Substitutions in a minibinder against a Segatella copri PD(D/E)XK endonuclease domain-containing protein

Target sequence: MKKLANIDIGLCGEYYVCAQMHLKGWTASMTLKNYPGIDILGYNPTENKRTEIQVKTGQNKYTVLTGLNTDNFNKSIGSITQPYVFVHLLDDDNIECYILTSADFVSLSKSVYSKMSTVTQGKTAPIKFKWSDLQQYKNKWNNLW

Starting binder sequence: QRERPLTEKEIAESIPFAIVEAYNDFVEEYGLSALKTPEGRAELLDMIKGALEDVFQFVEENQ

Predicted structure:
Amino acid sequence: MKKLANIDIGLCGEYYVCAQMHLKGWTASMTLKNYPGIDILGYNPTENKRTEIQVKTGQNKYTVLTGLNTDNFNKSIGSITQPYVFVHLLDDDNIECYILTSADFVSLSKSVYSKMSTVTQGKTAPIKFKWSDLQQYKNKWNNLW
Amino acid sequence: QRERPLTEKEIAESIPFAIVEAYNDFVEEYGLSALKTPEGRAELLDMIKGALEDVFQFVEENQ
């Protein structure tokens, strides 16, 4: 898959997650552009459940951005209540999804932050997950409720 | 999510931090001995490239 512009990457991931959610019995819709903290609203009529999720998409072979930064980590991490779907755009026909509960996202984010150098923790840097650390969450769509 | 755009100073300092993090990831995954081979060095270069691409995405998302 060729390198996409970053806005196209995000839209691609969000459209893909919506499609996957519909296939799995959810009614899903994307939020309006620049809606803070939530990318997709979902309702599962069979389970009578609602979800508000954040989607993070990447083409990078190794890592994906979480949307968290080191300079305000302690404040930002405390406000996370939604599940996350990470989308790896590997190839035209190879897209993988990793679904984390809010608790899993918070736990992994804290682990990553604690391992970053103390110089980095005192500056402004993005917090990233390695795709290899997300493998246990692959296709775990039941983590949405 | 950031409530304000990144400053030029913040952008500039994220670059060396991204390289350090890529190096630490490389060492964790492959060990220092991988640097003795052309394949290991090529892998490190690829990881650094990816880390810088992450920085550029970070910049674009926070403008």
């Amino acid at each position: 898959m060729k390198k996409l512009a970053n806005i196209d990457i995000g839209l691609c991931g969000e459209y893909y997650v919506c499609a996957q959610m519909h296939l799995k019995g959810w009614t899903a819709s994307m939020t309006l552009k620049n809606y803070p903290g939530i990318d997709i609203l979902g309702y599962n009529p069979t389970e009578n459940k609602r979800t508000e999720i954040q989607v993070k998409t990447g083409q990078n072979k190794y890592t994906v951005l979480t949307g968290l930064n080191t300079d305000n980590f302690n404040k930002s991490i405390g406000s996370i209540t939604q599940p996350y779907v990470f989308v790896h755009l590997l190839d035209d026909d190879n897209i993988e999804c990793y679904i984390l509960t809010s608790a899993d996202f918070v736990s992994l984010s804290k682990s990553v932050y604690s391992k970053m150098s103390t110089v980095t923790q005192g500056k402004t840097a993005p917090i990233k997950f390695k795709w290899s650390d997300l493998q246990q969450y692959k296709n775990k769509w039941n983590n949405l409720w | 999510q950031r409530e304000r755009p990144l400053t030029e100073k913040e952008i500039a300092e994220s670059i060396p931090f991204a390289i350090v993090e890529a190096y630490n990831d490389f060492v964790e995954e492959y060990g220092l001995s991988a640097l003795k081979t052309p394949e290991g060095r090529a892998e490190l270069l690829d990881m650094i490239k990816g880390a810088l691409e992450d920085v550029f995405q970070f910049v674009e998302e926070n403008q």

All structures and binding outcomes here were predicted in silico, not measured.

Trial 1. The variant with E53D and Q57E showed essentially no change in predicted affinity. Both positions lay on the binder's helix 3. Residue 53 only grazed the target in either form, while Glu57 kept the glutamine's contact with target Leu65 but lost the one with Asn6. The starting design remained the best design so far.

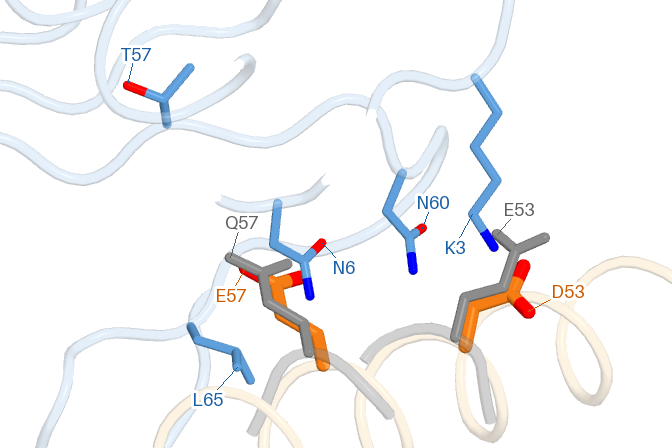
Q57E and E53D near target Lys3, Asn6, Asn60 and Leu65, with old side chains in gray, new ones in orange and target residues in blue. In every panel, a dashed line is a polar contact in that particular model; only those that persist from model to model count as bonds in the text.

Trial 2. E13I and F58N were evaluated together, and the result was a looser predicted binder. Glu13, on helix 1, had rested against target Lys123, and Phe58, on helix 3, against target Asn69, Ala125 and Pro126. The variant could not be placed reliably, so its contacts were unknown. Losing the aromatic ring may have been costly, but the two effects could not be separated. Neither substitution was kept.

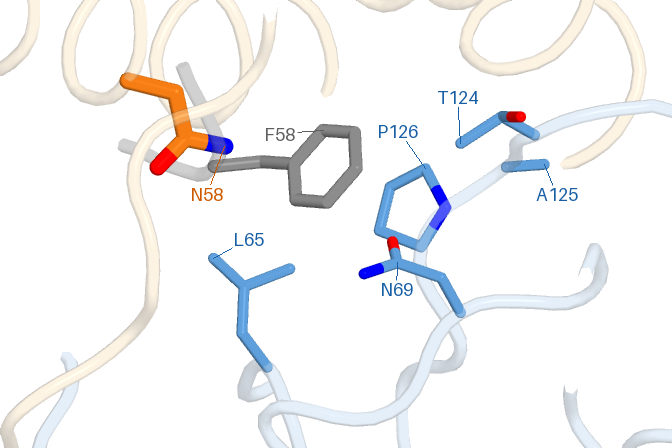
F58N beside target Asn69, Ala125 and Pro126.

Trial 3. Relative to the best design so far, E43F with M47W did not appreciably alter the predicted association. Both new rings on helix 3 lay against target Tyr62, as the old side chains had, but Phe43 gave up the glutamate's hydrogen bond to Tyr62 and salt bridge with target Lys61. Extra aromatic bulk brought no net benefit, and the pair was dropped.

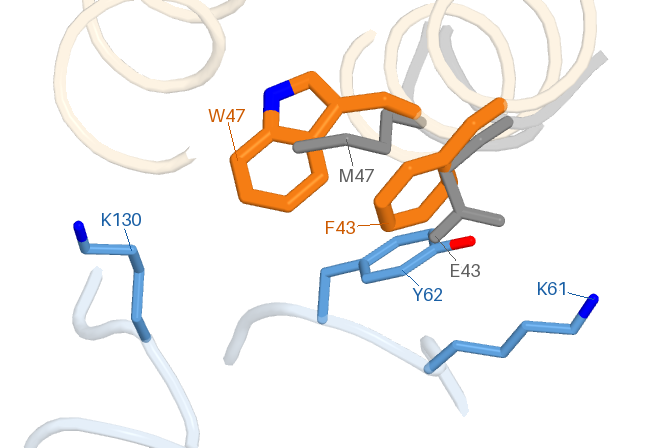
E43F and M47W with target Lys61 and Tyr62.

Trial 4. With Q1V, the modeled complex held together about as before. Gln1, at the binder's N-terminus, had only brushed target Gly67, whereas Val1 formed a backbone hydrogen bond with target Asn72. Such a bond needs no particular side chain, and this end probably contributed little. Gln1 stayed.

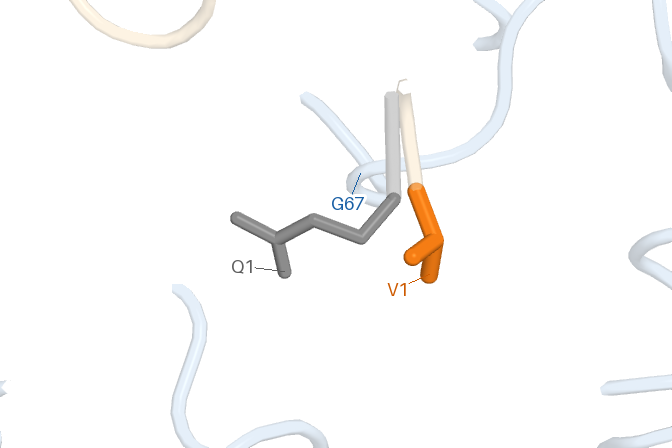
Q1V near target Gly67.

Trial 5. The modeled complex suggested that R2E with D54E left binding about the same. In the N-terminal loop, Glu2 lost the arginine's salt bridge with target Asp71, but binder Arg4 took over that pairing. On helix 3, Glu54 preserved the aspartate's hydrogen bond to target Thr63 and salt bridge with Lys128, though it now touched Asn60 without a hydrogen bond. The longer acid seemed an adequate stand-in, but neither substitution was carried forward.

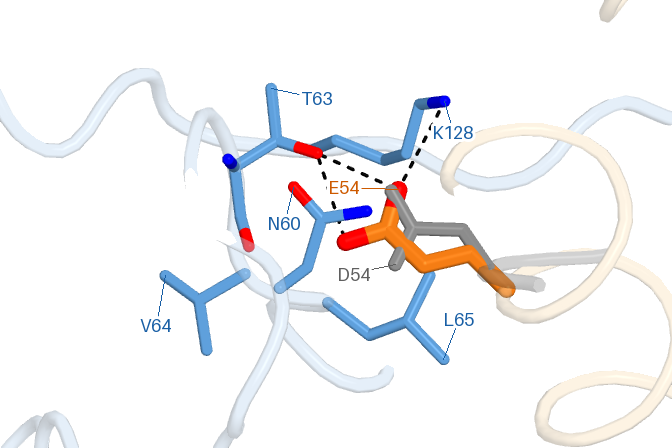
D54E among target Asn60, Thr63 and Lys128.

Trial 6. E13D was assessed alone, and the binder outperformed the best design so far in predicted binding. Glu13 had leaned on target Lys123, while the shorter Asp13 had no persistent target contact. Farther along helix 1, binder Asp25 gained a salt bridge with target Lys130. The shorter side chain may have let the helix settle differently, but the local contacts did not explain the gain. This variant became the best design so far.

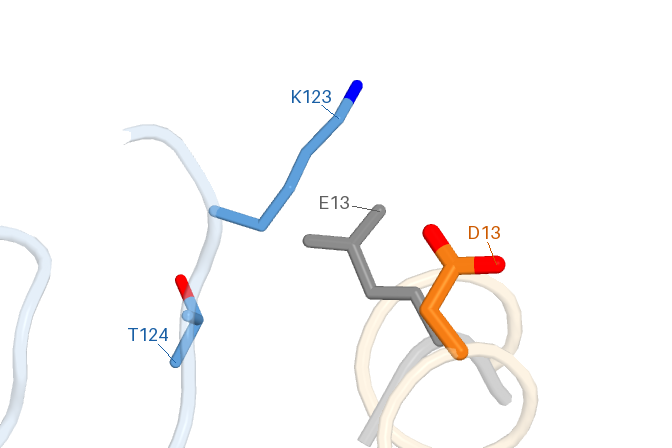
E13D next to target Lys123 and Thr124.

Trial 7. The F17D variant, built on E13D, showed no real change in predicted affinity. Phe17, on helix 1, had lain against target Val119 and Lys123. Asp17 formed a salt bridge with that lysine instead, and binder Glu21 gained one with target Lys128. Charge pairing may have made up for the lost nonpolar contact. Phe17 was retained.

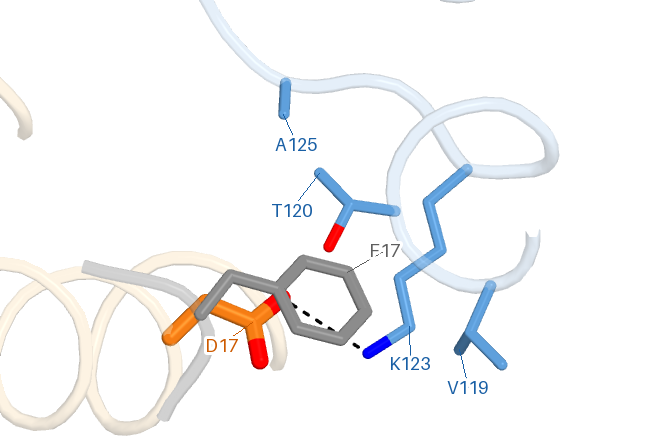
F17D facing target Val119, Thr120 and Lys123.

Trial 8. E10R came next, and it gave a looser predicted binder than the best design so far. Glu10, on helix 1, sat close to target Asp71, so charge reversal might have been expected to relieve a repulsion. However, Arg10 formed no salt bridge there, and although it still touched target Thr124, it lost the glutamate's hydrogen bond to it. Binder Asp54 and Phe58 also lost contact with target Leu65 and Ala125, respectively. The bulky cation may have shifted the fit, and it was rejected.

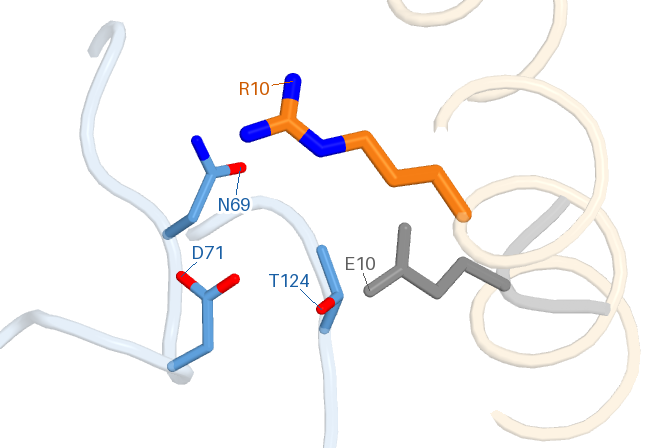
E10R near target Asp71 and Thr124.

Trial 9. Relative to the best design so far, M47G weakened the predicted association. Met47 had pressed against target Tyr62, which glycine could hardly reach. Since tryptophan had been tolerated here in trial 3, the tyrosine ring probably needed a sizable nonpolar partner. Glycine's flexibility may also have destabilized helix 3. Met47 stayed.

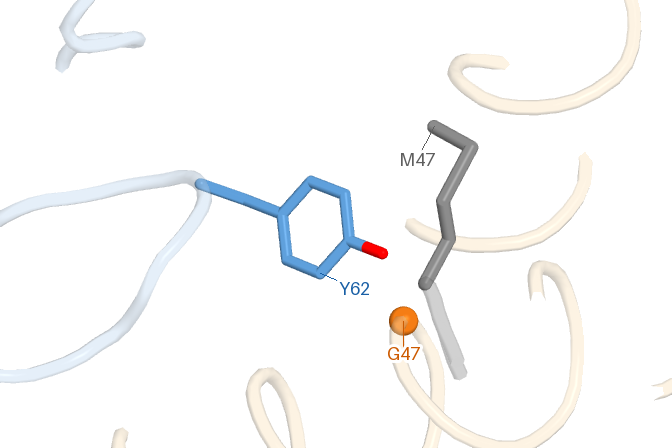
M47G opposite target Tyr62.

Trial 10. Owing to D54Y, the modeled complex weakened. Asp54 had hydrogen-bonded to target Asn60 and Thr63 and formed a salt bridge with Lys128. Tyr54 still touched these residues and bonded to the Thr63 backbone, but an uncharged ring could not supply the salt bridge. The links from binder Asp46 to target Lys61 and from binder Gly50 to target Asn60 also disappeared. Given that glutamate had been tolerated, the site appeared to prefer an acid, and Asp54 was kept.

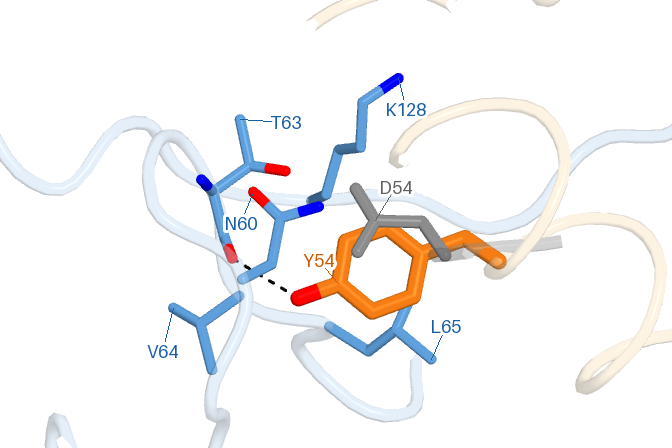
D54Y among target Asn60, Thr63, Leu65 and Lys128.

Trial 11. The model suggested that F17V made little difference to binding. Val17 lost the ring's contact with target Val119, kept Lys123, and met Thr120 and Ala125. With aspartate also tolerated, position 17 seemed permissive. Binder Glu10 lost its hydrogen bond to target Thr124 here too, so that loss alone probably did not explain trial 8. The best design so far was unchanged.

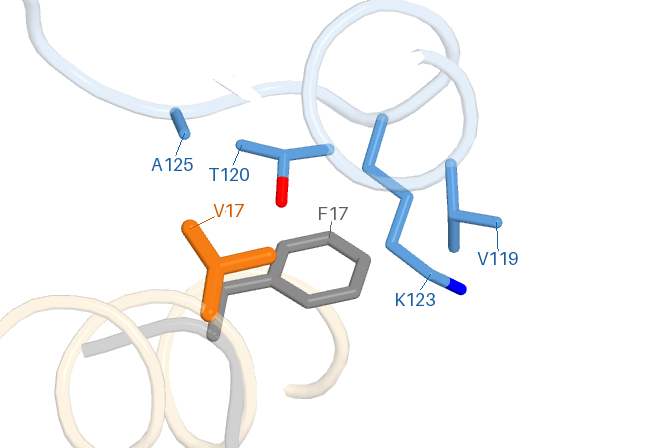
F17V with target Val119, Thr120, Lys123 and Ala125.

Trial 12. D54V and Q57N were assessed together, and the binder fell far below the best design so far in predicted binding. No trustworthy bound structure emerged. Valine could offer neither the hydrogen bonds nor the charge of Asp54, and asparagine shortened a side chain that had reached target Leu65. Trial 10 made position 54 the likelier cause, though Q57N may have contributed. Both were discarded.

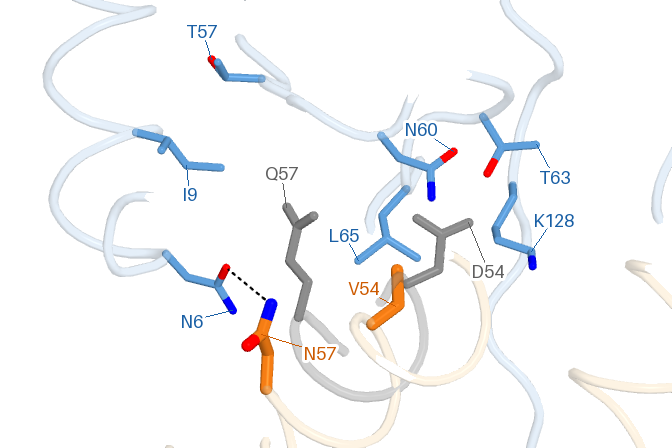
D54V and Q57N near target Asn60, Thr63, Leu65 and Lys128.

Trial 13. The variant with M47I and D54G showed a large loss in predicted affinity, and its position on the target was again uncertain. Glycine removed the carboxylate that had engaged target Asn60, Thr63 and Lys128, while a β-branched isoleucine replaced the methionine beside target Tyr62. Both positions had already proved sensitive, so the loss could not be assigned to one. Neither substitution was kept.

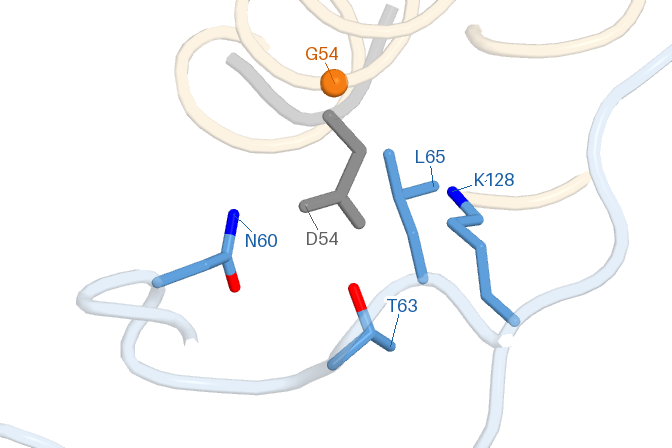
D54G with target Asn60, Thr63, Leu65 and Lys128.

Trial 14. D25N was evaluated, and the result was predicted to bind about as tightly as the best design so far. The neutral amide on helix 1 lost the salt bridge with target Lys130 and made only glancing contact with it, while binder Glu21 picked up a salt bridge with target Lys128. The Asp25 pairing thus looked dispensable or replaceable, making it a doubtful explanation for trial 6. Asp25 remained.

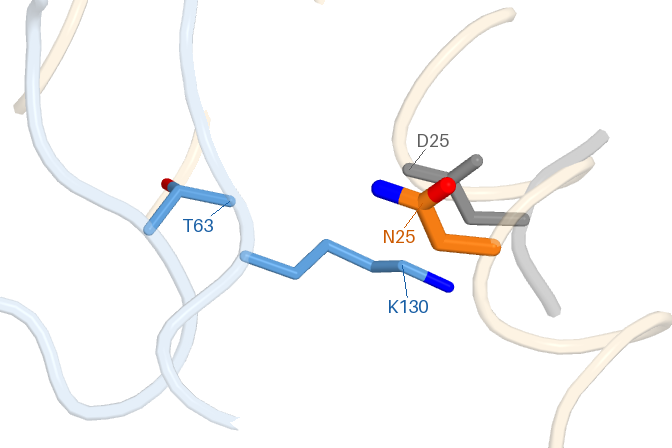
D25N near target Thr63 and Lys130.

Trial 15. Relative to the best design so far, R2K with A42E left the predicted association largely unaltered. Lys2 did not maintain the salt bridge with target Asp71, and binder Arg4 again stepped in. Position 42, on helix 3, had no lasting target contact as alanine or glutamate. Binder Asp46 lost its polar links to target Lys61 and Tyr62 without evident cost. The pair was not adopted.

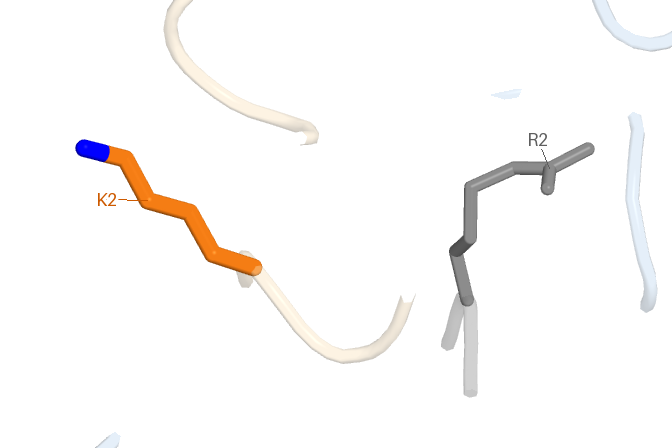
R2K, with the old binder laid onto the new pose and no target residue close enough to be drawn.

Trial 16. Owing to E21F, the modeled complex strengthened. Glu21, on helix 1, had only skimmed target Met116, Thr120 and Lys128, whereas Phe21 nestled against Met116, Val119 and Thr120 on a target helix. That largely nonpolar patch plausibly suited a ring better than a carboxylate, which is costly to strip of water. The gain came despite the loss of binder Asp25's salt bridge with target Lys130. E21F joined E13D in the best design so far.

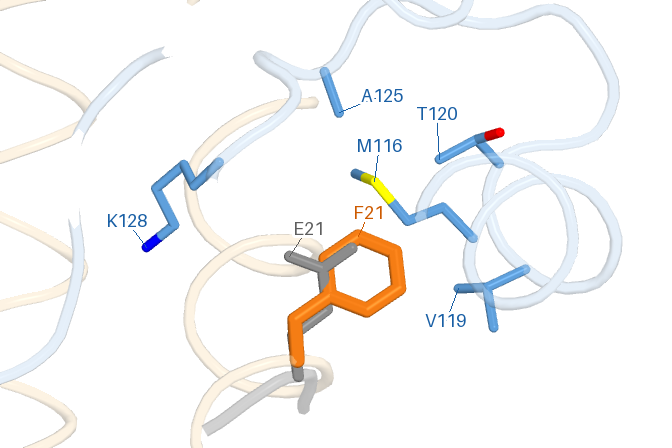
E21F with target Met116, Val119, Thr120 and Lys128.

Trial 17. The modeled complex suggested that G50A with Q57E tightened binding. Ala50 kept the backbone hydrogen bond to target Asn60 and added contact with Tyr62, and alanine also favors a helix more than glycine does. Glu57 kept target Leu65 and lost Asn6, as in trial 1. Elsewhere, binder Asp13 formed a salt bridge with target Lys123, and binder Val20 met target Val119. The neutral result in trial 1 pointed toward G50A as the source of the gain, but neither substitution was tested alone. Both were kept.

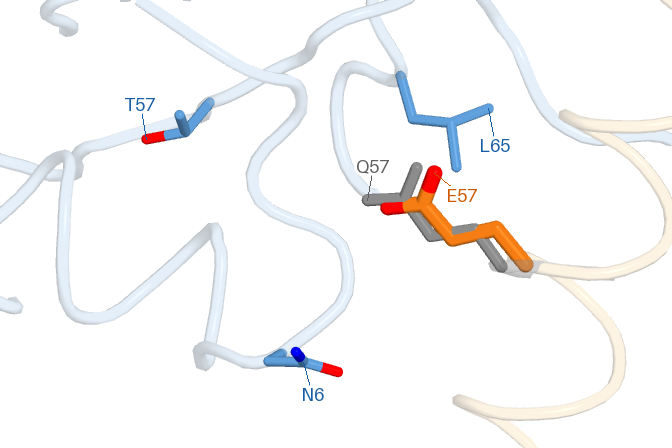
Q57E near target Asn6, Thr57 and Leu65.

The best design overall carried E13D, E21F, G50A and Q57E. It was predicted to bind far better than the starting design, and its interface was modeled with confidence.

Final binder sequence: QRERPLTEKEIADSIPFAIVFAYNDFVEEYGLSALKTPEGRAELLDMIKAALEDVFEFVEENQ

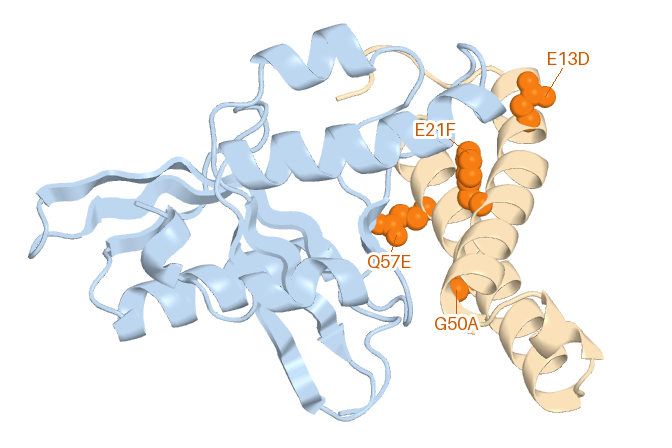
The whole final complex, with the target in pale blue, the binder in pale orange and the side chains that differ from the start as orange spheres.

On the binder's helix 3, the predictions favored an acid at position 54, facing target Asn60, Thr63 and Lys128. Around target Tyr62, they favored a substantial nonpolar side chain at 47 and, less certainly, alanine at 50. Phe58, beside target Pro126, seemed worth keeping, although it was only ever replaced as part of a pair.

On helix 1, the predictions favored phenylalanine at 21 against target Met116, Val119 and Thr120, aspartate over glutamate at 13 near target Lys123, and glutamate over arginine at 10 beside target Thr124. Across the binder, positions 1, 2, 17, 25, 42, 43 and 53 tolerated the substitutions tried. The main things to avoid, going by the predictions, were removing the acid at 54, cutting position 47 down to glycine and reversing the charge at 10.